# A nanobody against a ubiquinol-cytochrome c chaperone domain

The target is a ubiquinol-cytochrome c chaperone domain-containing protein from unclassified Alphaproteobacteria, possibly just one domain of it. The site is a largely helical surface mixing nonpolar and charged side chains.

Target sequence: MFAFLSKQGRQRTKAARGLYATVMGASRNPAFFSVYNVPDTVEGRFEVLAMHGGVLVNRLSSPEMGSEGIKLAQAFFDVMFRDLDWSLREMGIGDLGVPRRVKKMMSAFKGRAVAYDEALKSGAGDVKHALIRNMYGMAQEISSSKLDMMVSYMQECAKKLADIELADFQQGKVILPELKLPEELDKNTKEECEENGSKEAA

Starting nanobody: EVQLVESGGGVVQPGGSLRLSCVASRIDVSDSAIAWYRQTPGNQRDWLATITFLGRTEYADSVKGRFTVSRDNAKNTVYLQMNSLRPEDTALYYCRDIFSQYWGQGTLVTVSS

In silico complex, binder last:
């Protein structure tokens, strides 16, 4: 009972809430759903959250972070699922089924975290397969170029997190890359390449 | 109230093996980081190993390659498999949820030379 009332325990929970706020904020970007075709459902929103949260807990659980990283990863997991439990109840979803649904989501999150970690270590092809399986399934087709952008985004999340020291995580600080939009990137890149190439060729 | 109960200690010869058990109540070991510690009289408790909620494991240098932590979610139990035991492994062994301030009774391991 008193273990979570300690000064260290309260500081860790505060840090975990800060990390969770950033992960949730990144996960709420409408472009995941409107541009990158993740289904805009409770399940699809969970998959985006699980992707961001998974990459974070994998970093916190890495050997370089030590025992304090493991404690912070556990605190983050607890904060996330306390919030998801509350959110399901606030939405009126499931009469008496919320606890069972939360347990399934906890199991799914752990599976996603492990799968994404393995995929990121193997390379872009495996990341692509994990994203298709977990986010897109059979419901939606996503263009190859948009899927490649999602793969790159996930790899950039992992890279950004790898550069953050434990002390910054312990203060609730985490930096995630921005999700790029295809129209802005493709338009600017094509125009610059075509203009420069034509001039050099002349 | 979270309670973890250690068992499986005993007397073994150097080079022997033992498997310790940590049976949990009121938490699911599948969702919680559980750590093993040991203590000799007059000394602080030393961390040995942790299994995370993801099922990943970390070990102190002193036990790497000799000890293995695992879990059985159906039995709500975490195990510490100890191989190649040495006299200096003689201690009371404890398991604990990583946030708990409570220590159980522990389980005594004696490695007699």
């Amino acid at each position: 009972m008193f273990a979570f009332l300690s000064k260290q325990g309260r500081q860790r929970t505060k840090a975990a809430r800060g990390l969770y706020a950033t992960v949730m904020g990144a996960s709420r970007n409408p472009a995941f759903f409107s541009v990158y075709n993740v289904p805009d459902t409770v399940e699809g929103r969970f998959e985006v959250l699980a992707m961001h949260g998974g990459v974070l807990v994998n970093r916190l659980s890495s050997p370089e972070m030590g025992s304090e990283g493991i404690k912070l990863a556990q605190a983050f997991f607890d904060v996330m699922f306390r919030d998801l439990d509350w959110s399901l109840r606030e939405m009126g979803i499931g009469d008496l089924g919320v606890p069972r649904r939360v347990k399934k989501m906890m199991s799914a999150f752990k599976g996603r975290a492990v799968a994404y970690d393995e995929a990121l270590k193997s390379g872009a092809g495996d990341v692509k397969h994990a994203l298709i399986r977990n986010m897109y399934g059979m419901a939606q087709e996503i263009s190859s170029s948009k899927l490649d952008m999602m793969v790159s985004y996930m790899q950039e999340c992992a890279k950004k997190l790898a550069d953050i020291e434990l002390a910054d995580f312990q203060q609730g600080k985490v930096i995630l890359p921005e999700l790029k939009l295809p129209e802005e990137l493709d338009k600017n890149t094509k125009e610059e390449c075509e203009e420069n190439g034509s001039k050099e060729a002349a | 109230e979270v309670q973890l109960v250690e068992s499986g200690g005993g007397v073994v010869q150097p080079g022997g093996s033992l498997r310790l058990s940590c049976v949990a109540s009121r938490i699911d070991v599948s969702d919680s980081a559980i750590a093993w510690y040991r203590q000799t009289p007059g000394n602080q408790r030393d961390w040995l190993a942790t299994i995370t909620f993801l099922g990943r494991t970390e070990y102190a240098d002193s036990v790497k390659g000799r000890f293995t932590v695992s879990r059985d979610n159906a039995k709500n139990t975490v195990y510490l498999q100890m191989n190649s035991l040495r006299p200096e492994d003689t201690a009371l062994y404890y398991c604990r949820d990583i946030f708990s301030q409570y220590w159980g009774q522990g389980t005594l391991v004696t490695v007699s030379s």

All structures here, and all verdicts on whether binding rises, falls or holds, come from computation rather than measurement. Numbering runs sequentially along each chain, not by an antibody scheme. Each step makes replacements in the nanobody and is compared with the parent sequence, the best design so far.

## The CDR1 and CDR2 loops

Step 1. What does E58L do in CDR2?

Prediction: It scores below the parent sequence. Glu58 only grazes the target, whereas leucine rests against target Pro63 and Ile70. Added nonpolar contact is not enough, perhaps because this spot suits a polar group.

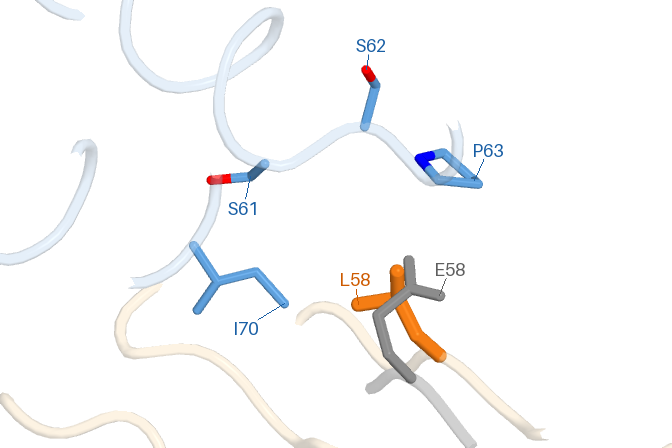
E58L near target Ser61, Ser62, Pro63 and Ile70, with the old side chain gray, the new one orange and target residues blue. Throughout, dashed lines are the polar contacts of just the one model drawn; only those that persist from model to model count as bonds in the text.

Step 2. How does S30Y fare in CDR1?

Prediction: It scores level with the parent sequence, which stays. Serine and tyrosine both make a backbone hydrogen bond with target Lys110, and the ring finds no additional partner.

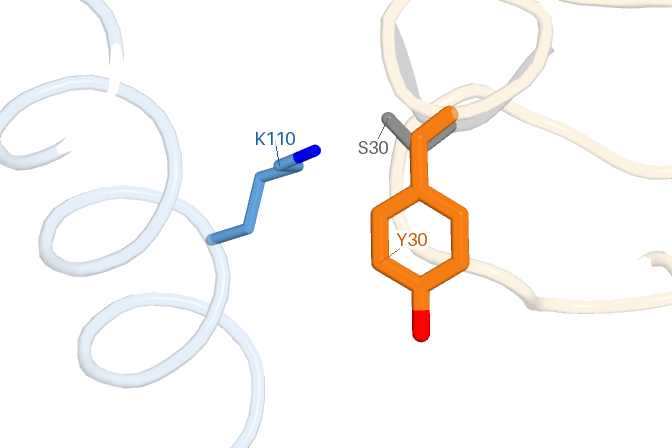
S30Y beside target Lys110.

Step 3. What follows from A33L, also in CDR1?

Prediction: Binding is far weaker. Ala33 makes a backbone hydrogen bond with target Gln74, but the leucine variant cannot be placed reliably. Its extra bulk may be awkward among these neighbours.

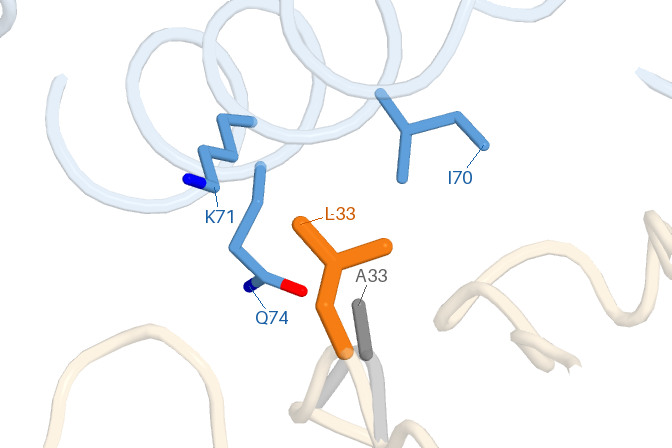
A33L laid onto the parent's pose, near target Ile70, Lys71 and Gln74.

Step 4. What about S30N/R56K/S100F, spanning all three loops?

Prediction: The combination scores far below the parent sequence. The nanobody shifts, with Asn30 adding a hydrogen bond to target Lys110 and the formerly free position 100 reaching target Pro99, Val102, Lys103 and Met106. However, Lys56 lies against target Ile70, giving up arginine's hydrogen bond to target Asn58 and salt bridge to target Asp117. Binder Asp28 and Asp31 also lose their salt bridges to target Lys103. The polar losses may outweigh the gains, though no single replacement can be blamed.

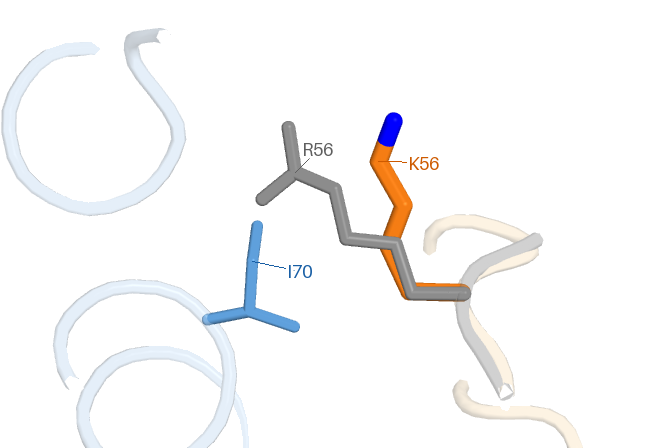
R56K near target Ile70, with the old binder laid onto the new pose.

## The CDR2 tip and its neighbours

Step 5. How does CDR2 respond to F53W/L54I/R56E?

Prediction: Binding is much weaker, with no dependable pose. In the parent sequence, Phe53 nestles among target Val57, Ala73, Gln74, Phe77 and Lys110, and Leu54 leans on that same lysine. Tryptophan may crowd this space, while glutamate at 56 could repel target Asp117.

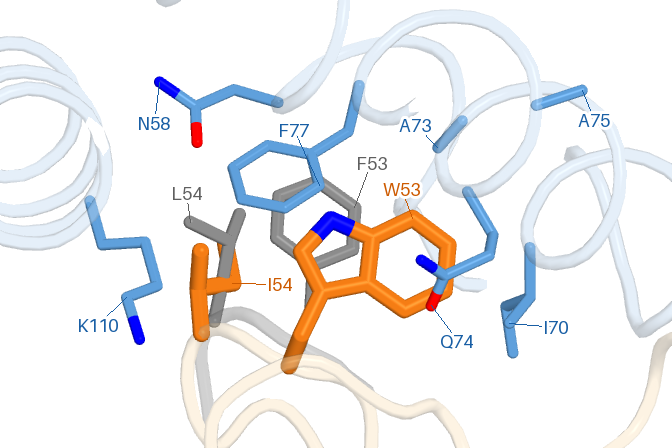
F53W and L54I laid onto the parent's pose, near target Ile70, Ala73, Gln74, Phe77 and Lys110.

Step 6. What does L54N do alone?

Prediction: It scores far below the parent sequence, and its placement is uncertain. Leucine can pack against the hydrocarbon stem of target Lys110, a role that polar asparagine probably fills poorly.

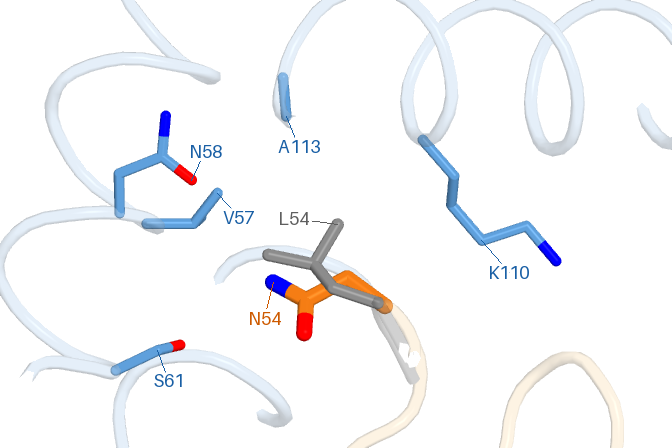
L54N laid onto the parent's pose, near target Val57, Lys110 and Ala113.

Step 7. Where does S32Q/I98L/S100G, in CDR1 and CDR3, leave us?

Prediction: Binding is weaker. Gln32 only brushes target Gln74, as serine does. Leu98 keeps isoleucine's contacts with target Ile70 and Lys71, and position 100 still has no steady partner. These contacts leave the decline unexplained.

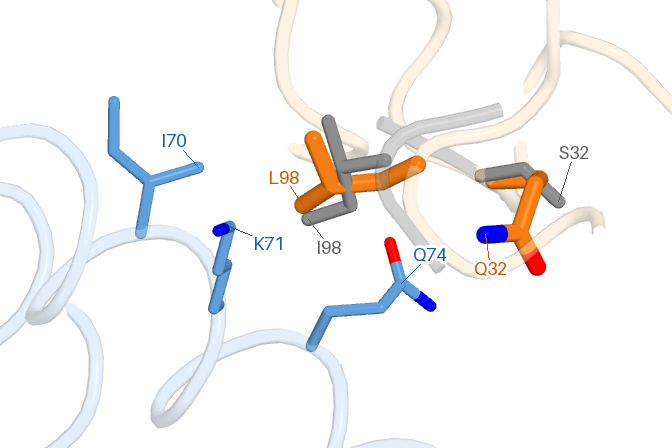
I98L and S32Q near target Ile70, Lys71 and Gln74.

Step 8. What comes of F53L/L54D/R56F in CDR2?

Prediction: This variant falls far below the parent sequence and has no trustworthy pose. It removes the ring at 53, puts a charge at nonpolar 54 and takes away the partner of target Asp117. Any of these could be responsible.

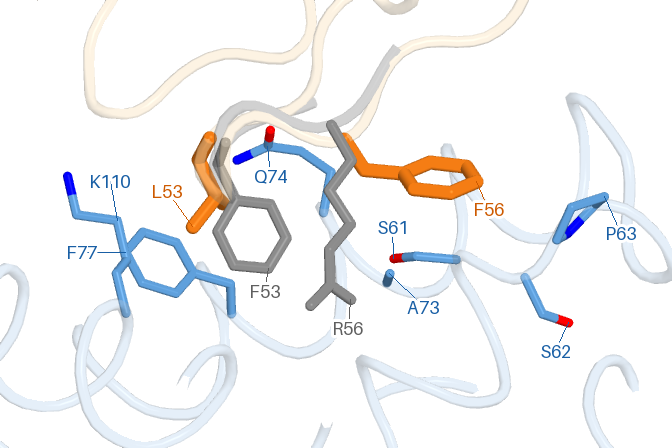
F53L and R56F laid onto the parent's pose, near target Ser61, Pro63, Phe77 and Lys110.

## Around target Gln74, and out to CDR3

Step 9. What does S32K do in CDR1?

Prediction: Binding is stronger, and this becomes the parent sequence. Lysine, like serine, scarcely reaches target Gln74. A like-charge approach between binder Arg71 and target Lys110 disappears, but it also does so in steps 1 and 7, which score lower. The contacts offer no clear reason for the gain.

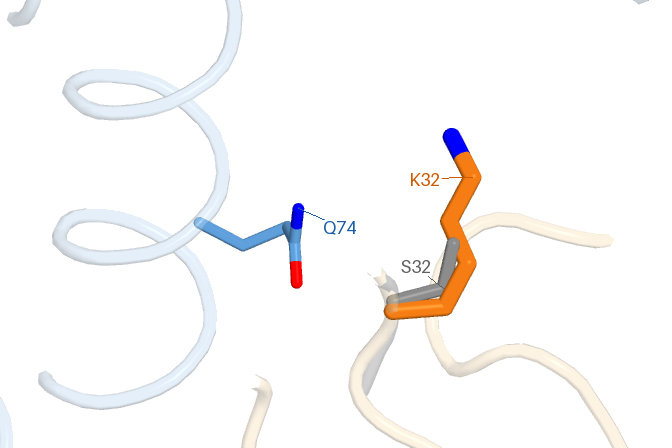
S32K beside target Gln74.

Step 10. How does A33L fare with Lys32 present?

Prediction: It scores below the parent sequence. This time there is a pose: Leu33 keeps the backbone hydrogen bond to target Gln74 and adds packing against target Ile70, Lys71 and Gln74. Binder Asp31 also meets target Phe77. Pressing a charge against a ring could be costly, though the starting design has that contact too.

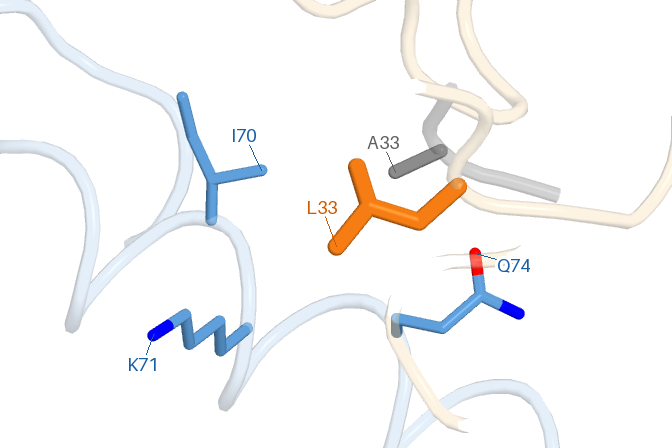
A33L among target Ile70, Lys71 and Gln74.

Step 11. What is the effect of F53L by itself?

Prediction: Binding is weaker. Leucine retains target Phe77 and Lys110 but loses target Val57, Ala73 and Gln74, although binder Leu54 picks up the valine. The broad phenylalanine ring seems to fill this space better.

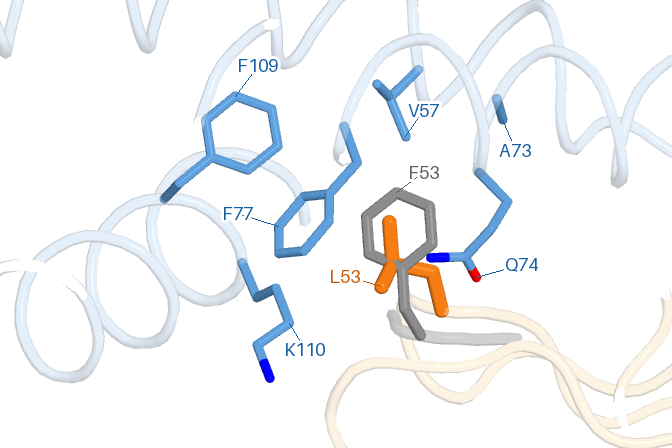
F53L among target Val57, Ala73, Gln74, Phe77, Phe109 and Lys110.

Step 12. And Y102W, at the end of CDR3?

Prediction: Binding is essentially unchanged, and the parent sequence stays. Neither ring touches the target consistently, which probably explains the indifference.

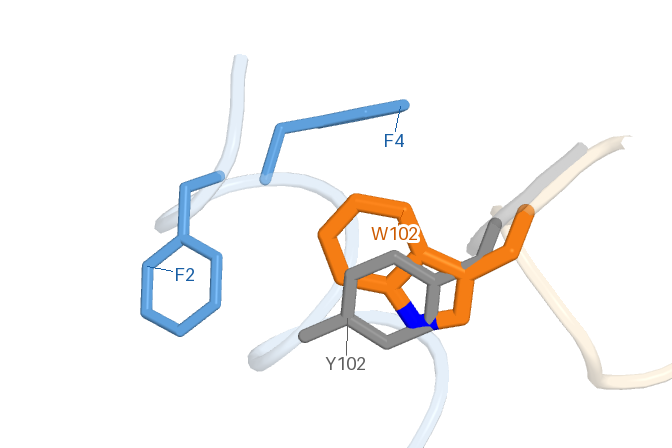
Y102W with target Phe2 and Phe4.

## The surface around target Phe77

Step 13. What happens with D31F/A33L/S100G, in CDR1 and CDR3?

Prediction: The trio scores above the parent sequence, and all three replacements are carried forward. Phe31 trades aspartate's salt bridges with target Lys103 and Lys110 for packing against both lysines and target Phe77 and Met106. Lysine stems are nonpolar, so this patch can suit a ring despite its charge. Leu33 adds packing on target Ile70, Lys71 and Gln74, while Gly100 makes no steady contact.

Elsewhere, binder Phe53 gains target Phe109 and a backbone hydrogen bond with target Lys110, and binder Glu58 bonds to the backbone of target Ser67. Binder Leu54 lets go of target Lys110, and binder Ile98 of target Lys71. Since A33L alone scores lower, its value may depend on its companions, but the credit cannot be divided.

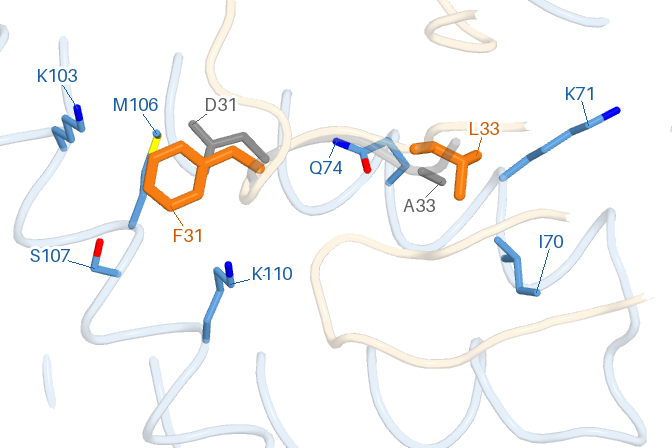
D31F and A33L near target Ile70, Lys71, Gln74, Lys103, Met106 and Lys110.

Step 14. What does F31G do in CDR1?

Prediction: Binding is far weaker, and no reliable pose emerges. Glycine has no side chain to cover target Phe77, Lys103, Met106 and Lys110, and its flexibility may also loosen the loop.

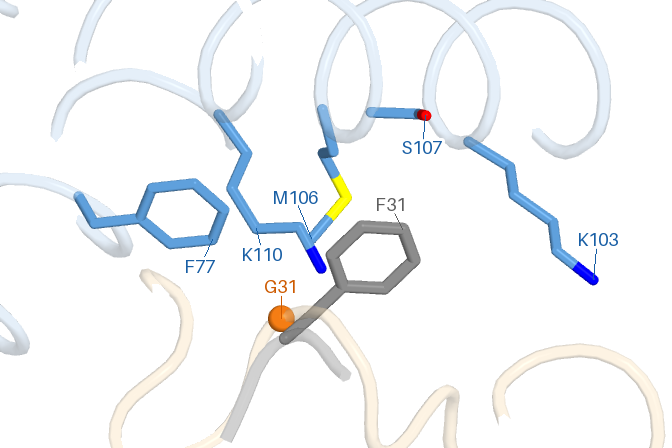
F31G laid onto the parent's pose, near target Phe77, Lys103, Met106 and Lys110.

Step 15. How about L33I/F53L/F99W, one in each loop?

Prediction: It scores far below the parent sequence. The pose moves, and all three positions lose partners. Ile33 drops target Lys71, Leu53 keeps only target Phe77, and Trp99 holds target Arg12 and Ala75 but loses target Lys71 and Gln74. Binder Arg56 and Glu58 lose their hydrogen bonds. New packing by binder Leu54 and Ile98 apparently cannot compensate, suggesting that shape matters even among chemically similar residues.

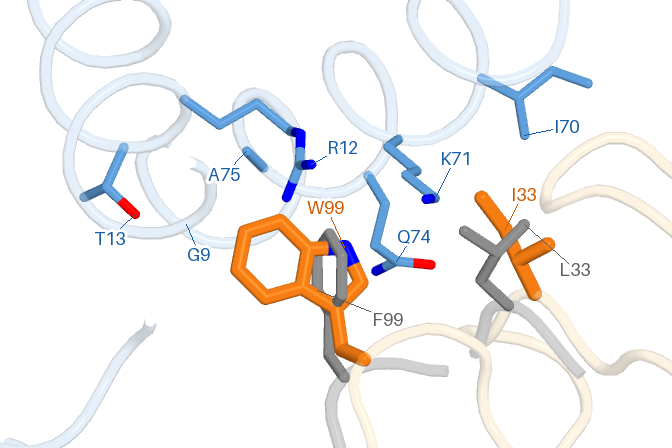
F99W and L33I near target Arg12, Ile70, Lys71, Gln74 and Ala75.

Step 16. What does F31T do in CDR1?

Prediction: Binding is much weaker. Threonine keeps the backbone hydrogen bond to target Gln74 and touches target Phe77 and Met106, but reaches neither lysine. Binder Asp28 loses its salt bridge and binder Phe53 its added contacts, while binder Ser30 gains a hydrogen bond to target Lys110. Together with glycine, this suggests that position 31 needs a large side chain in this setting.

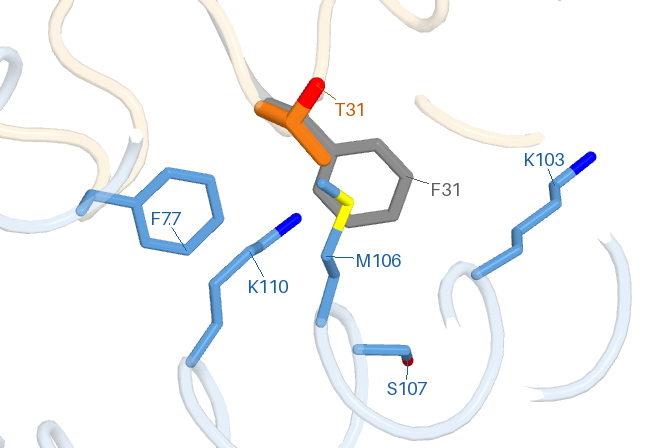
F31T near target Phe77, Lys103, Met106 and Lys110.

## What the target asks of a binder

The best design comes from step 13 and carries D31F/S32K/A33L/S100G. Its predicted binding is far stronger than the starting nanobody's, and its interface is modelled with confidence.

Final nanobody: EVQLVESGGGVVQPGGSLRLSCVASRIDVSFKLIAWYRQTPGNQRDWLATITFLGRTEYADSVKGRFTVSRDNAKNTVYLQMNSLRPEDTALYYCRDIFGQYWGQGTLVTVSS

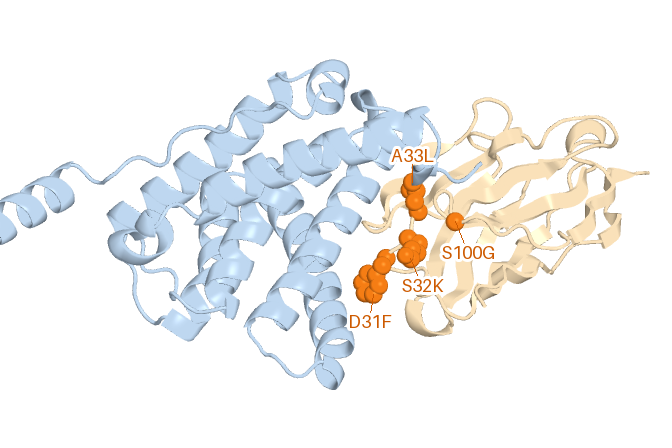
The whole final complex, with the target pale blue, the binder pale orange and side chains that differ from the start as orange spheres.

The predictions favor phenylalanine at binder positions 31 and 53, both meeting target Phe77 and Lys110. Leucine suits binder position 54, which ends up against target Val57. Binder Leu33 and Phe99 cover the region around target Lys71 and Gln74, although Leu33 is favored only in combination. Lysine is preferred at binder position 32, for unclear reasons.

Around this core, the favored design keeps polar links from binder Asp28 to target Lys103, binder Arg56 to target Asn58 and Asp117, and binder Glu58 to target Ser67.

The predictions argue against shrinking the rings at binder positions 31 or 53, making 54 polar or putting leucine at 58. Every combination that replaces binder Arg56 also scores far lower, while larger rings at binder positions 30 and 102 bring no predicted gain.